Engineer: A tryptophan in a loop, with helices nearby, marks this site on an Asp23/Gls24 family envelope stress response protein from Chloroflexota. The binder is a nanobody.

The target sequence is MSEGQRVKVPPVMVIQVEDSMDVMLARNIARRAASLLGFNTASRAQVASAVASLVGIILNAGERQVINLHGLRQGIDVGIQVVCDAPWLADASPENATVALRAKMGKIMDEISLVPTAVPHIEMVLWLTAERSKQSSPPHS

The starting binder is QLQLVESGGGLVQAGGSMRLSCAASRNLGLFVSGWHRQAPGKQRELVAKIGWRYIYYADSVKGRFTISRDNTKNTVYLQMNSLKVEDTAVYYCAAFNIFTGITYWGQGTQVTVSS

A model of the two together, with the target as the first chain:
């Protein structure tokens, strides 16, 4: 038996990345998705920062891409997953690209990986933990 | 920061061969590396480029030029065969960082093909 299949759960959100004007929208969508999943303000900012960095990587490559965000469940664990095709990363060493992705995203996501399929894709995950959740914090952001 | 140093240029007769080298100051695993050239009075054009899984050649050089890379020496090569007078140009090594979008250039090396 696998150690719990990962299941996509709501919310499901899509970011079209075409130019630098999309950076603020991408941040806002990431914050909204994280908020709907129960993340506190600091963790929402972490997810938004990671998504903004991903937008930067896409644009630096001269690419236009779609970023998919969704809730993620594995057993009792809930989180947010960010996924993006990255065909340009086929041009880099997978090991070096993975190290660079982790350096660029500031180690703020629990998981950052490059899946080395024929069309490589980037996956990032932040898990909802007690210290990342909306506890009795005011609903101020 | 990346420094690129070209070598191997010079004078060669048409039909001859020449090999250009580009030594990089660090590992090129995050870079798409390649060669551009600029003939007198013309715009700089891409000649060939090499990434981890990808090689590209301009139509004008396909079958005559071969790009390769030695990752242990951080060096990119351009083997030029069946040279023509129209290949006369300054050849520039370039490396494009796929994460930062920054392109680094060498100083150029002259290739002159005489008839």
């Amino acid at each position: 038996m696998s150690e719990g299949q990962r299941v996509k759960v709501p919310p499901v959100m899509v970011i079209q990345v075409e130019d630098s004007m999309d950076v603020m929208l991408a941040r806002n969508i990431a914050r909204r998705a994280a908020s709907l999943l129960g993340f506190n303000t600091a963790s929402r900012a972490q997810v938004a920062s990671a998504v903004a960095s991903l937008v930067g990587i896409i644009l630096n490559a001269g690419e236009r891409q779609v970023i998919n965000l969704h809730g993620l469940r594995q057993g009792i664990d809930v989180g947010i997953q960010v996924v993006c095709d990255a065909p340009w990363l086929a041009d880099a060493s997978p090991e070096n690209a993975t190290v660079a992705l982790r350096a660029k995203m500031g180690k703020i996501m629990d998981e950052i990986s490059l899946v080395p399929t024929a069309v490589p894709h980037i996956e990032m995950v932040l898990w909802l933990t007690a210290e990342r959740s909306k506890q009795s914090s005011p609903p101020h952001s | 920061q990346l420094q690129l140093v070209e070598s191997g240029g010079g004078l060669v007769q048409a039909g001859g061969s020449m090999r250009l080298s580009c030594a990089a100051s660090r590992n090129l695993g995050l870079f798409v590396s390649g060669w551009h050239r600029q003939a007198p009075g013309k715009q700089r054009e891409l000649v060939a480029k090499i990434g981890w899984r990808y090689i590209y050649y301009a139509d004008s050089v396909k079958g005559r030029f071969t790009i390769s890379r030695d990752n242990t020496k951080n060096t990119v090569y351009l083997q030029m065969n069946s040279l023509k007078v129209e290949d006369t140009a300054v050849y520039y090594c370039a490396a494009f960082n796929i994460f930062t979008g920054i392109t680094y250039w060498g100083q150029g090396t002259q290739v002159t093909v005489s008839s």

How do they meet?

Analyst: All structures and effects on binding here are computed predictions, not laboratory measurements. Numbering is sequential along each chain, with no antibody scheme. In the binder's CDR3, F99 rests among target I57, L89, A97, A100 and L101, while I98 lies against the tryptophan, target W88, and nearby L89 and A92. CDR2 meets the target loop around D91, and CDR1 reaches that loop and the helix after it.

Engineer: After G101I, does the binder attach better than at the start?

Analyst: No, it is predicted to attach less well. G101, in CDR3, only grazes target N60, and with isoleucine there the binder has no reliable placement. The loop may need glycine's small size or backbone freedom, so the starting design stays.

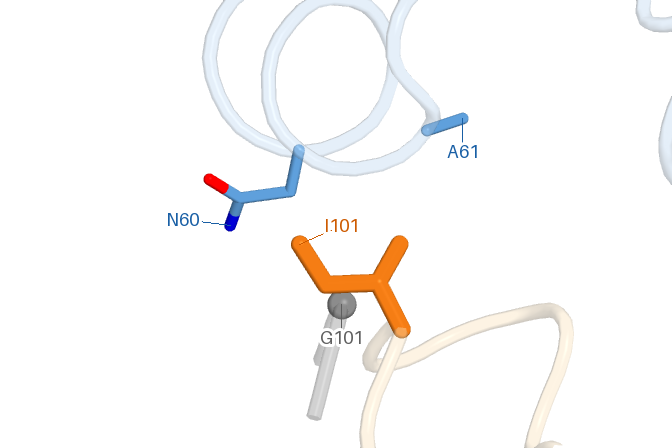
G101I is shown near target N60 and A61, with the old side chain gray, the new one orange and target residues blue. Each close-up shows one of several predicted models, with close polar atoms joined by dashes; the text goes by what most predictions agree on, which may be fewer bonds.

Engineer: Is G51V expected to enhance or reduce affinity?

Analyst: It is expected to enhance it greatly, and V51 is carried forward. This CDR2 position trades a faint contact with target D91 for faint ones with A61 and W88, and the binder shifts. Binder W52 now meets target P87 and W88, and binder Y54 meets E63. Backbone hydrogen bonds to target S93 and D91 are lost, as is binder L30's contact with A100. The benefit probably comes from the new pose more than from valine's own contacts.

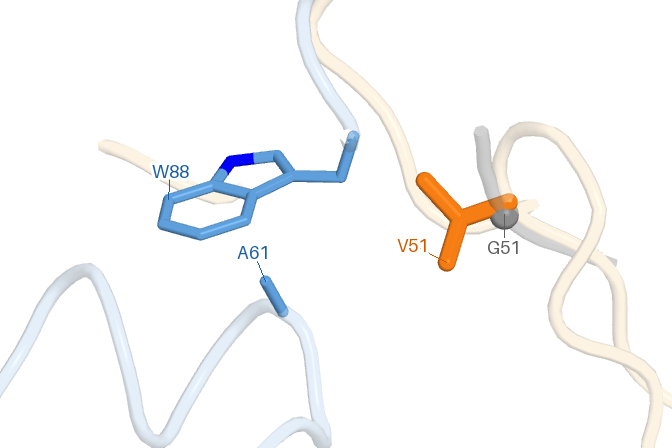
G51V is shown near target A61 and W88, with the old binder laid onto the new pose.

Engineer: Should F96N go into affinity maturation?

Analyst: Yes, it is predicted to boost binding, and it joins V51. In CDR3, phenylalanine presses against target N60, whereas asparagine hardly reaches it. Binder V32, V51 and Y54 gain packing against target A61, W88 and P87 respectively, though binder I98 leaves I57. Removing the ring may let the neighbouring surfaces settle closer.

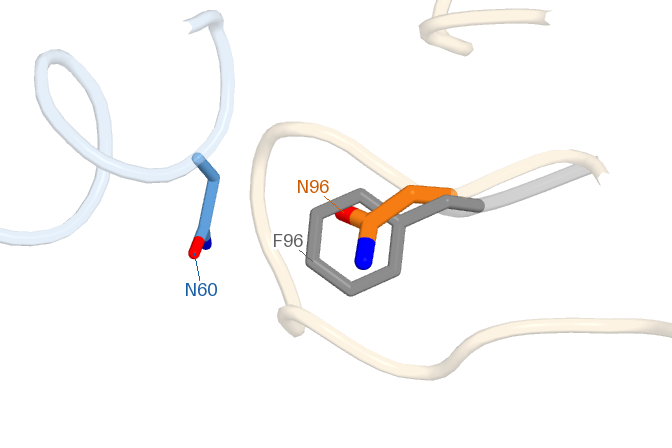
F96N is shown beside target N60.

Engineer: Is the Y54R variant a better binder than the best design so far?

Analyst: No, it is predicted to be far poorer. The CDR2 tyrosine lies against target E63 and P87. Arginine forms a salt bridge with E63 and a hydrogen bond to the target's G62 backbone, but approaches the positive target R64, and binder V51 loses W88. Repulsion and lost packing plausibly outweigh the new polar bonds.

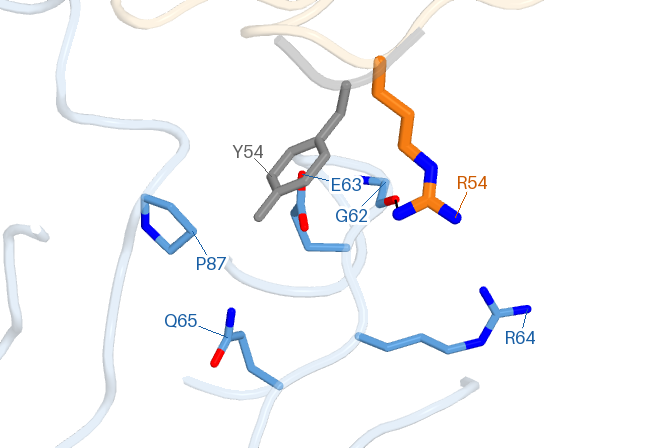
Y54R is shown with target G62, E63, R64, Q65 and P87.

Engineer: Does N96Y in the binder raise, lower or preserve binding?

Analyst: It lowers predicted binding sharply. Where asparagine just brushes target N60, tyrosine packs against it and adds a hydrogen bond, and binder I98 regains target I57. Those gains don't explain the drop, but together with the phenylalanine result it suggests that an aromatic ring fits poorly here.

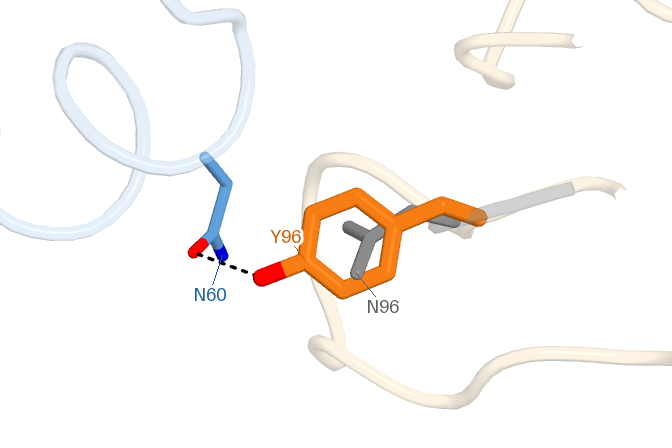
Binder N96Y is shown beside target N60.

Engineer: With V51F, does the binder attach better than before?

Analyst: No, it is predicted to attach far less well. Valine sits against target W88, while the phenylalanine variant has no dependable pose. The space beside W88 seems to suit a compact hydrophobic group, and a rigid ring may crowd it.

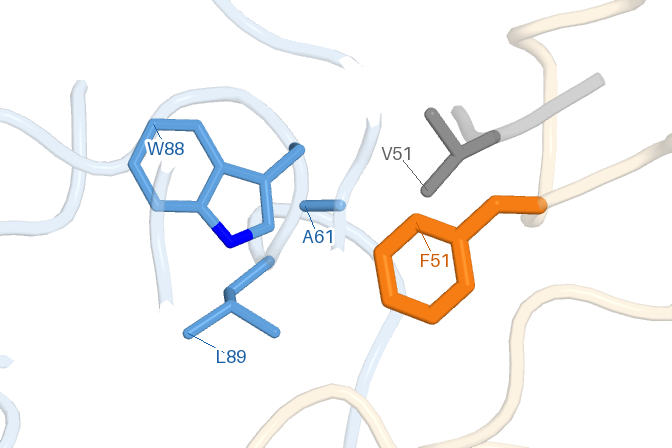
V51F is shown with target A61, W88 and L89.

Engineer: Is V32F likely to be affinity-enhancing or affinity-reducing?

Analyst: It is expected to be strongly reducing. V32, in CDR1, contacts target A61, and with phenylalanine the complex cannot be modelled with confidence. Packing against alanine brings a side chain close to the target backbone, which may make a ring hard to accommodate with the present neighbours.

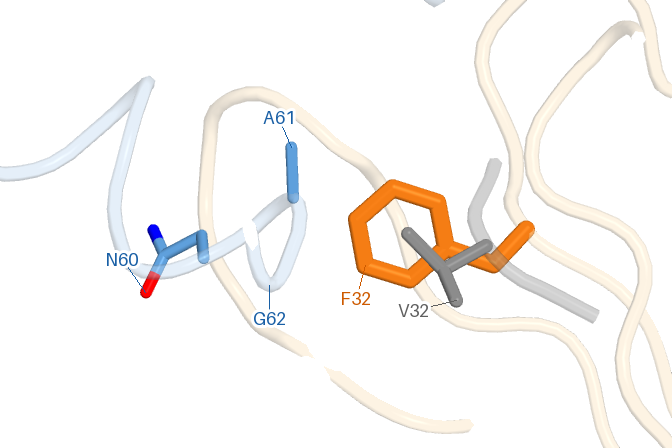
V32F is shown with target N60, A61 and G62.

Engineer: Does G29Y belong in affinity maturation?

Analyst: No, it is predicted to undermine binding severely. This CDR1 glycine skims target W88, D91 and A92, and tyrosine leaves the binder without a convincing placement. A large side chain may not fit where the loops pass each other.

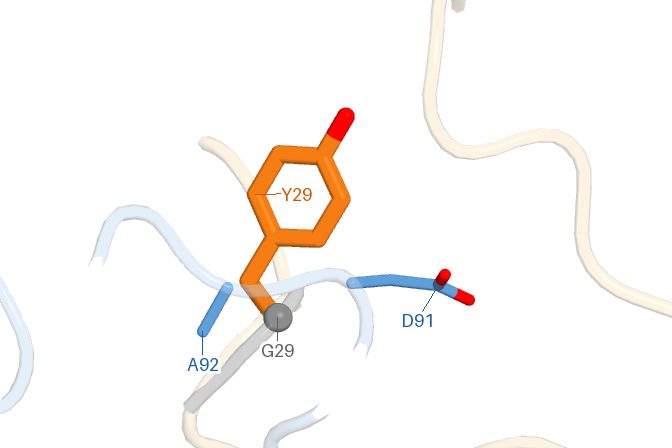
G29Y is shown with target D91 and A92.

Engineer: Does Y54F make a better binder than the best design so far?

Analyst: Yes, it is predicted to be better, so F54 joins binder V51 and N96. The ring keeps its contacts with target E63 and P87 and adds W88. Dropping the hydroxyl probably lets it sit more snugly against the nonpolar proline and tryptophan.

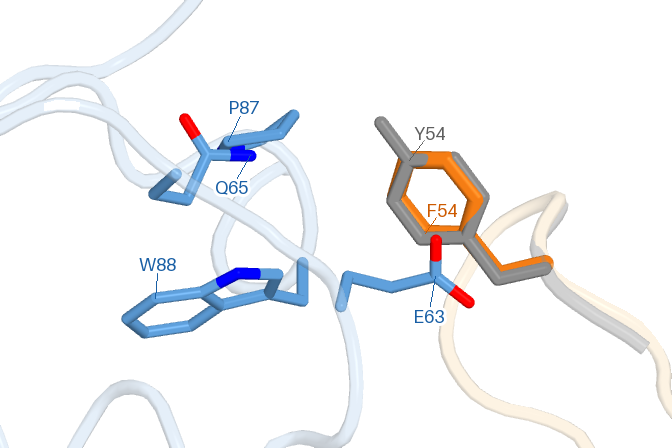
Y54F is shown with target E63, Q65, P87 and W88.

Engineer: Is binding raised, lowered or preserved by G29T?

Analyst: Predicted binding is lowered. Threonine packs against target D91 and A92, which glycine only skims, so the contacts alone don't account for the loss. Since tyrosine also fares badly, CDR1 may depend on a close approach or backbone shape that glycine allows.

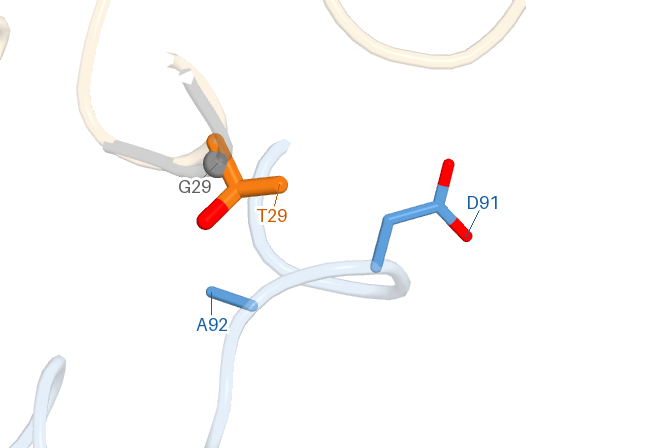
G29T is shown with target D91 and A92.

Engineer: Are binder mutations W52Y and N96K together expected to enhance or reduce affinity?

Analyst: They are expected to enhance it, and both are carried forward. In CDR2, Y52 keeps the tryptophan's contacts with target W88 and A90 and exchanges P87 for D91. K96 lies against target N60, which asparagine hardly reaches, and binder L30 gains the target's own N96. A flexible lysine may fit where rings do not, but neither mutation can be credited alone.

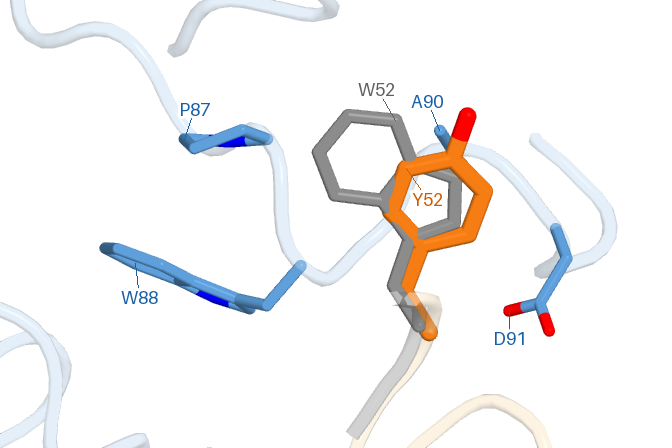
W52Y is shown with target P87, W88, A90 and D91.

Engineer: Should Y52D with K96L go into affinity maturation?

Analyst: No, the pair is predicted to weaken binding greatly. No trustworthy pose remains once Y52, against target W88, A90 and D91, and K96, against target N60, are replaced. Aspartate removes an aromatic surface and would put a negative charge near D91. That is a plausible cause, though leucine may contribute.

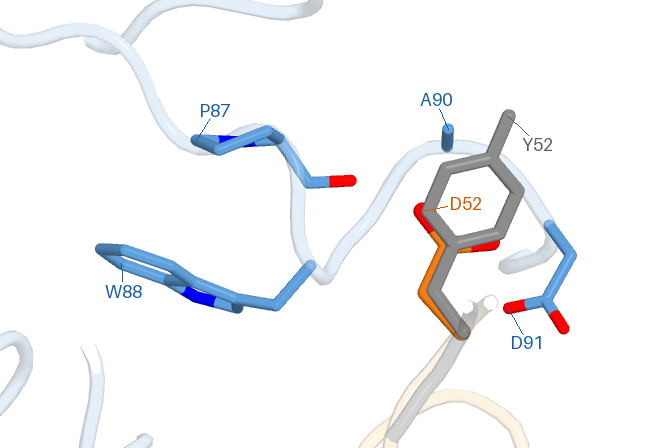
Y52D is shown with target P87, W88, A90 and D91, with the variant laid onto the earlier design's pose.

Engineer: Is the F54R version a better binder than the best design so far?

Analyst: No, its computed binding is far poorer. Arginine stays against target E63 and forms a salt bridge with it, but gives up P87 and W88. Binder V51 also loses W88, and framework N71 loses its hydrogen bond to target D91. New contacts from binder Y52 to P87 and binder F99 to K104 apparently cannot compensate. Again, a ring seems more useful here than a charge pair.

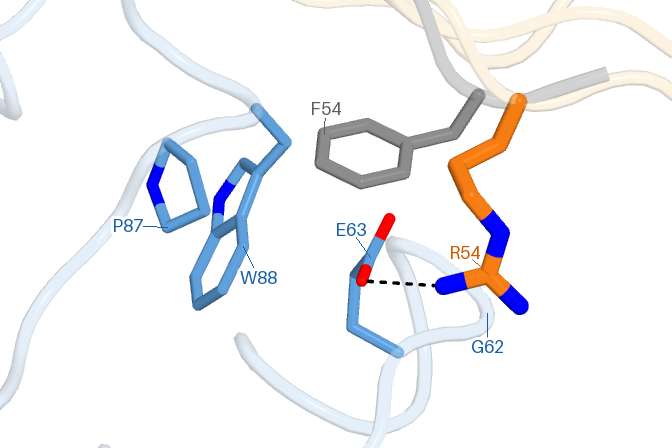
F54R is shown with target G62, E63, P87 and W88.

Engineer: Do V32Y and V51M together raise, lower or preserve binding?

Analyst: They lower it in the prediction, so both valines stay. Y32 still meets target A61, M51 still meets target W88, and binder I98 gains packing against target I57, N60 and L89. The contacts don't explain the loss, and the mutations' effects cannot be separated. Larger residues can evidently be modelled here, but this pair brings no advantage.

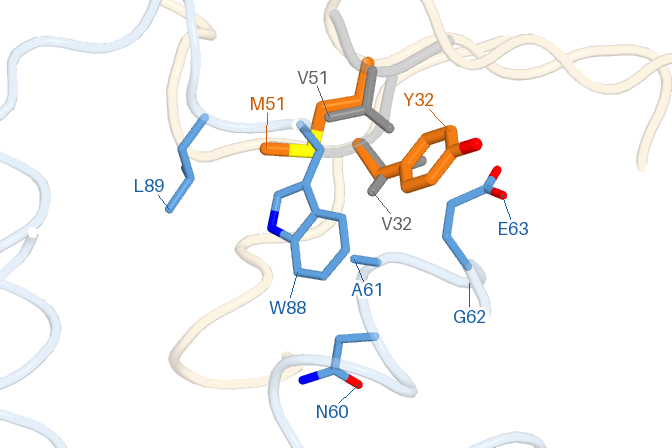
V32Y and V51M are shown with target N60, A61, G62, E63, W88 and L89.

Engineer: After K96L and F99E, does the binder attach better?

Analyst: No, it is predicted to attach far less well. Beforehand, K96 touches target N60 and F99 nestles among target I57, L89, A100 and L101. Afterwards, the binder's position is uncertain. Burying glutamate in that hydrophobic patch would probably be costly, but K96L is never seen alone, so its share is unknown.

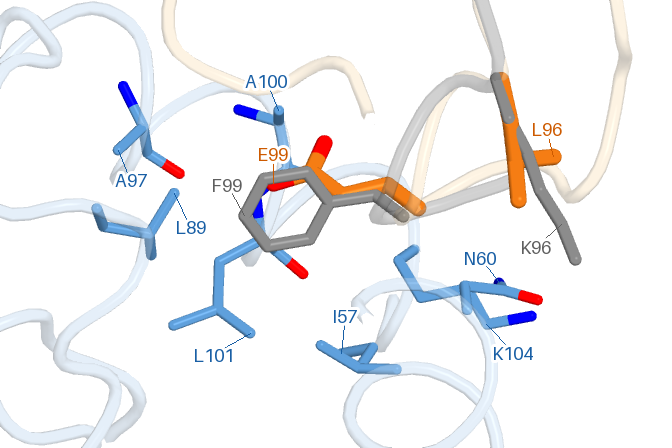
F99E and K96L are shown with target I57, N60, L89, A97, A100, L101 and K104, with the variant laid onto the earlier design's pose.

Engineer: Would I98K enhance or reduce affinity?

Analyst: It is expected to reduce it greatly. In CDR3, I98 lies against target A61 and W88, and its backbone hydrogen-bonds to N60. Lysine keeps the W88 contact, bonds to that residue's backbone and forms a salt bridge with target D91, but leaves A61 and N60. Binder F54 also loses target E63 and W88, and binder L30 loses target N96. Accommodating the charge seems to disturb the wider interface.

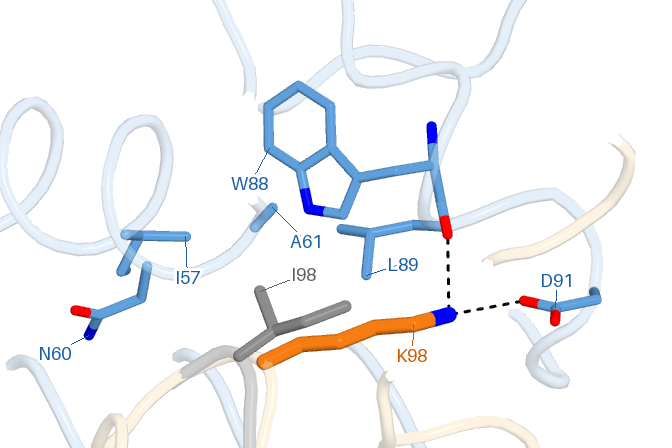
I98K is shown with target I57, N60, A61, W88, L89 and D91.

Engineer: Are V32I and I98W worth taking into affinity maturation together?

Analyst: No, they are predicted to undermine binding badly. Both original residues touch target A61, with I98 also meeting N60 and W88, and the variant finds no reliable pose. Enlarging both may overfill a shared space, though either mutation could be responsible.

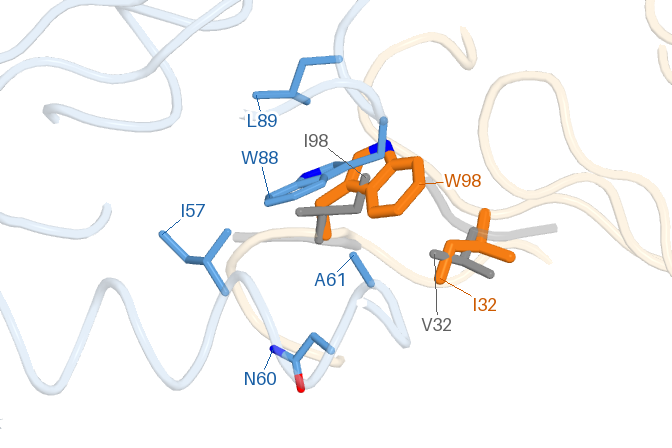
I98W and V32I are shown with target I57, N60, A61, W88 and L89.

Engineer: Is the N97Q variant a better binder than the best design so far?

Analyst: No, they are predicted to be on par, and N97 stays. This CDR3 asparagine lightly touches target N60, while glutamine brushes N60 and A100. Neither amide engages closely, which may be why the extra length matters little.

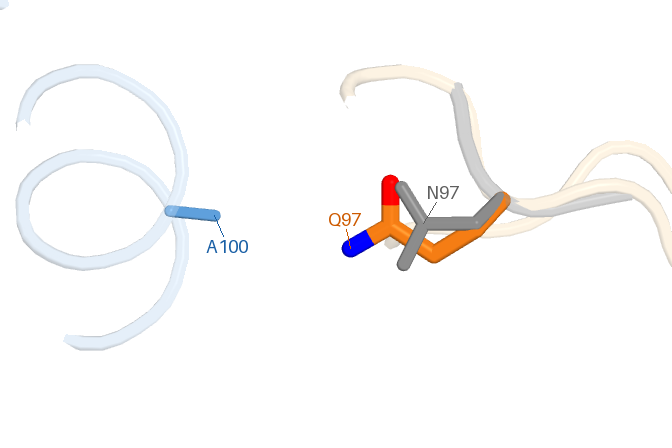
N97Q is shown beside target A100.

Engineer: Which design is best overall?

Analyst: The one carrying G51V, W52Y, Y54F and F96K relative to the start. It is predicted to bind far better than the starting binder, and its interface is modelled with confidence.

Its sequence is QLQLVESGGGLVQAGGSMRLSCAASRNLGLFVSGWHRQAPGKQRELVAKIVYRFIYYADSVKGRFTISRDNTKNTVYLQMNSLKVEDTAVYYCAAKNIFTGITYWGQGTQVTVSS

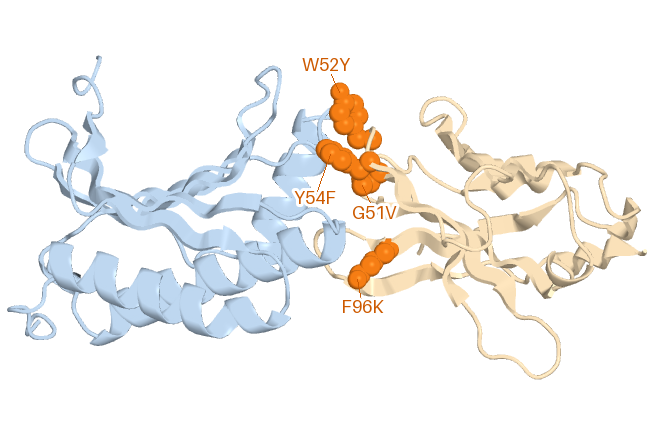
The whole final complex is shown with the target pale blue, the binder pale orange and the side chains that differ from the start as orange spheres.

Engineer: What does this target want from a binder?

Analyst: The predictions favor a mostly hydrophobic surface wrapped around target W88, made of compact V51, aromatic Y52 and F54, and aliphatic I98, whose backbone also bonds to target N60. Alongside it, binder V32 covers target A61, and binder F99 occupies the patch formed by target I57, L89, A100 and L101. Binder L30 against the helix and N71's hydrogen bond to target D91 add support, though neither is varied. At binder position 96, beside target N60, the predictions favor a polar residue without a ring: asparagine, or lysine in combination with Y52.

They also favor keeping the binder's glycines at 29 and 101, and avoiding phenylalanine at 32 or 51, arginine at 54 and lysine at 98. Acidic residues at 52 and 99 look risky too, although that evidence comes from paired mutations. In these variants, a new salt bridge to target E63 or D91 does not repay the predicted loss of packing around W88.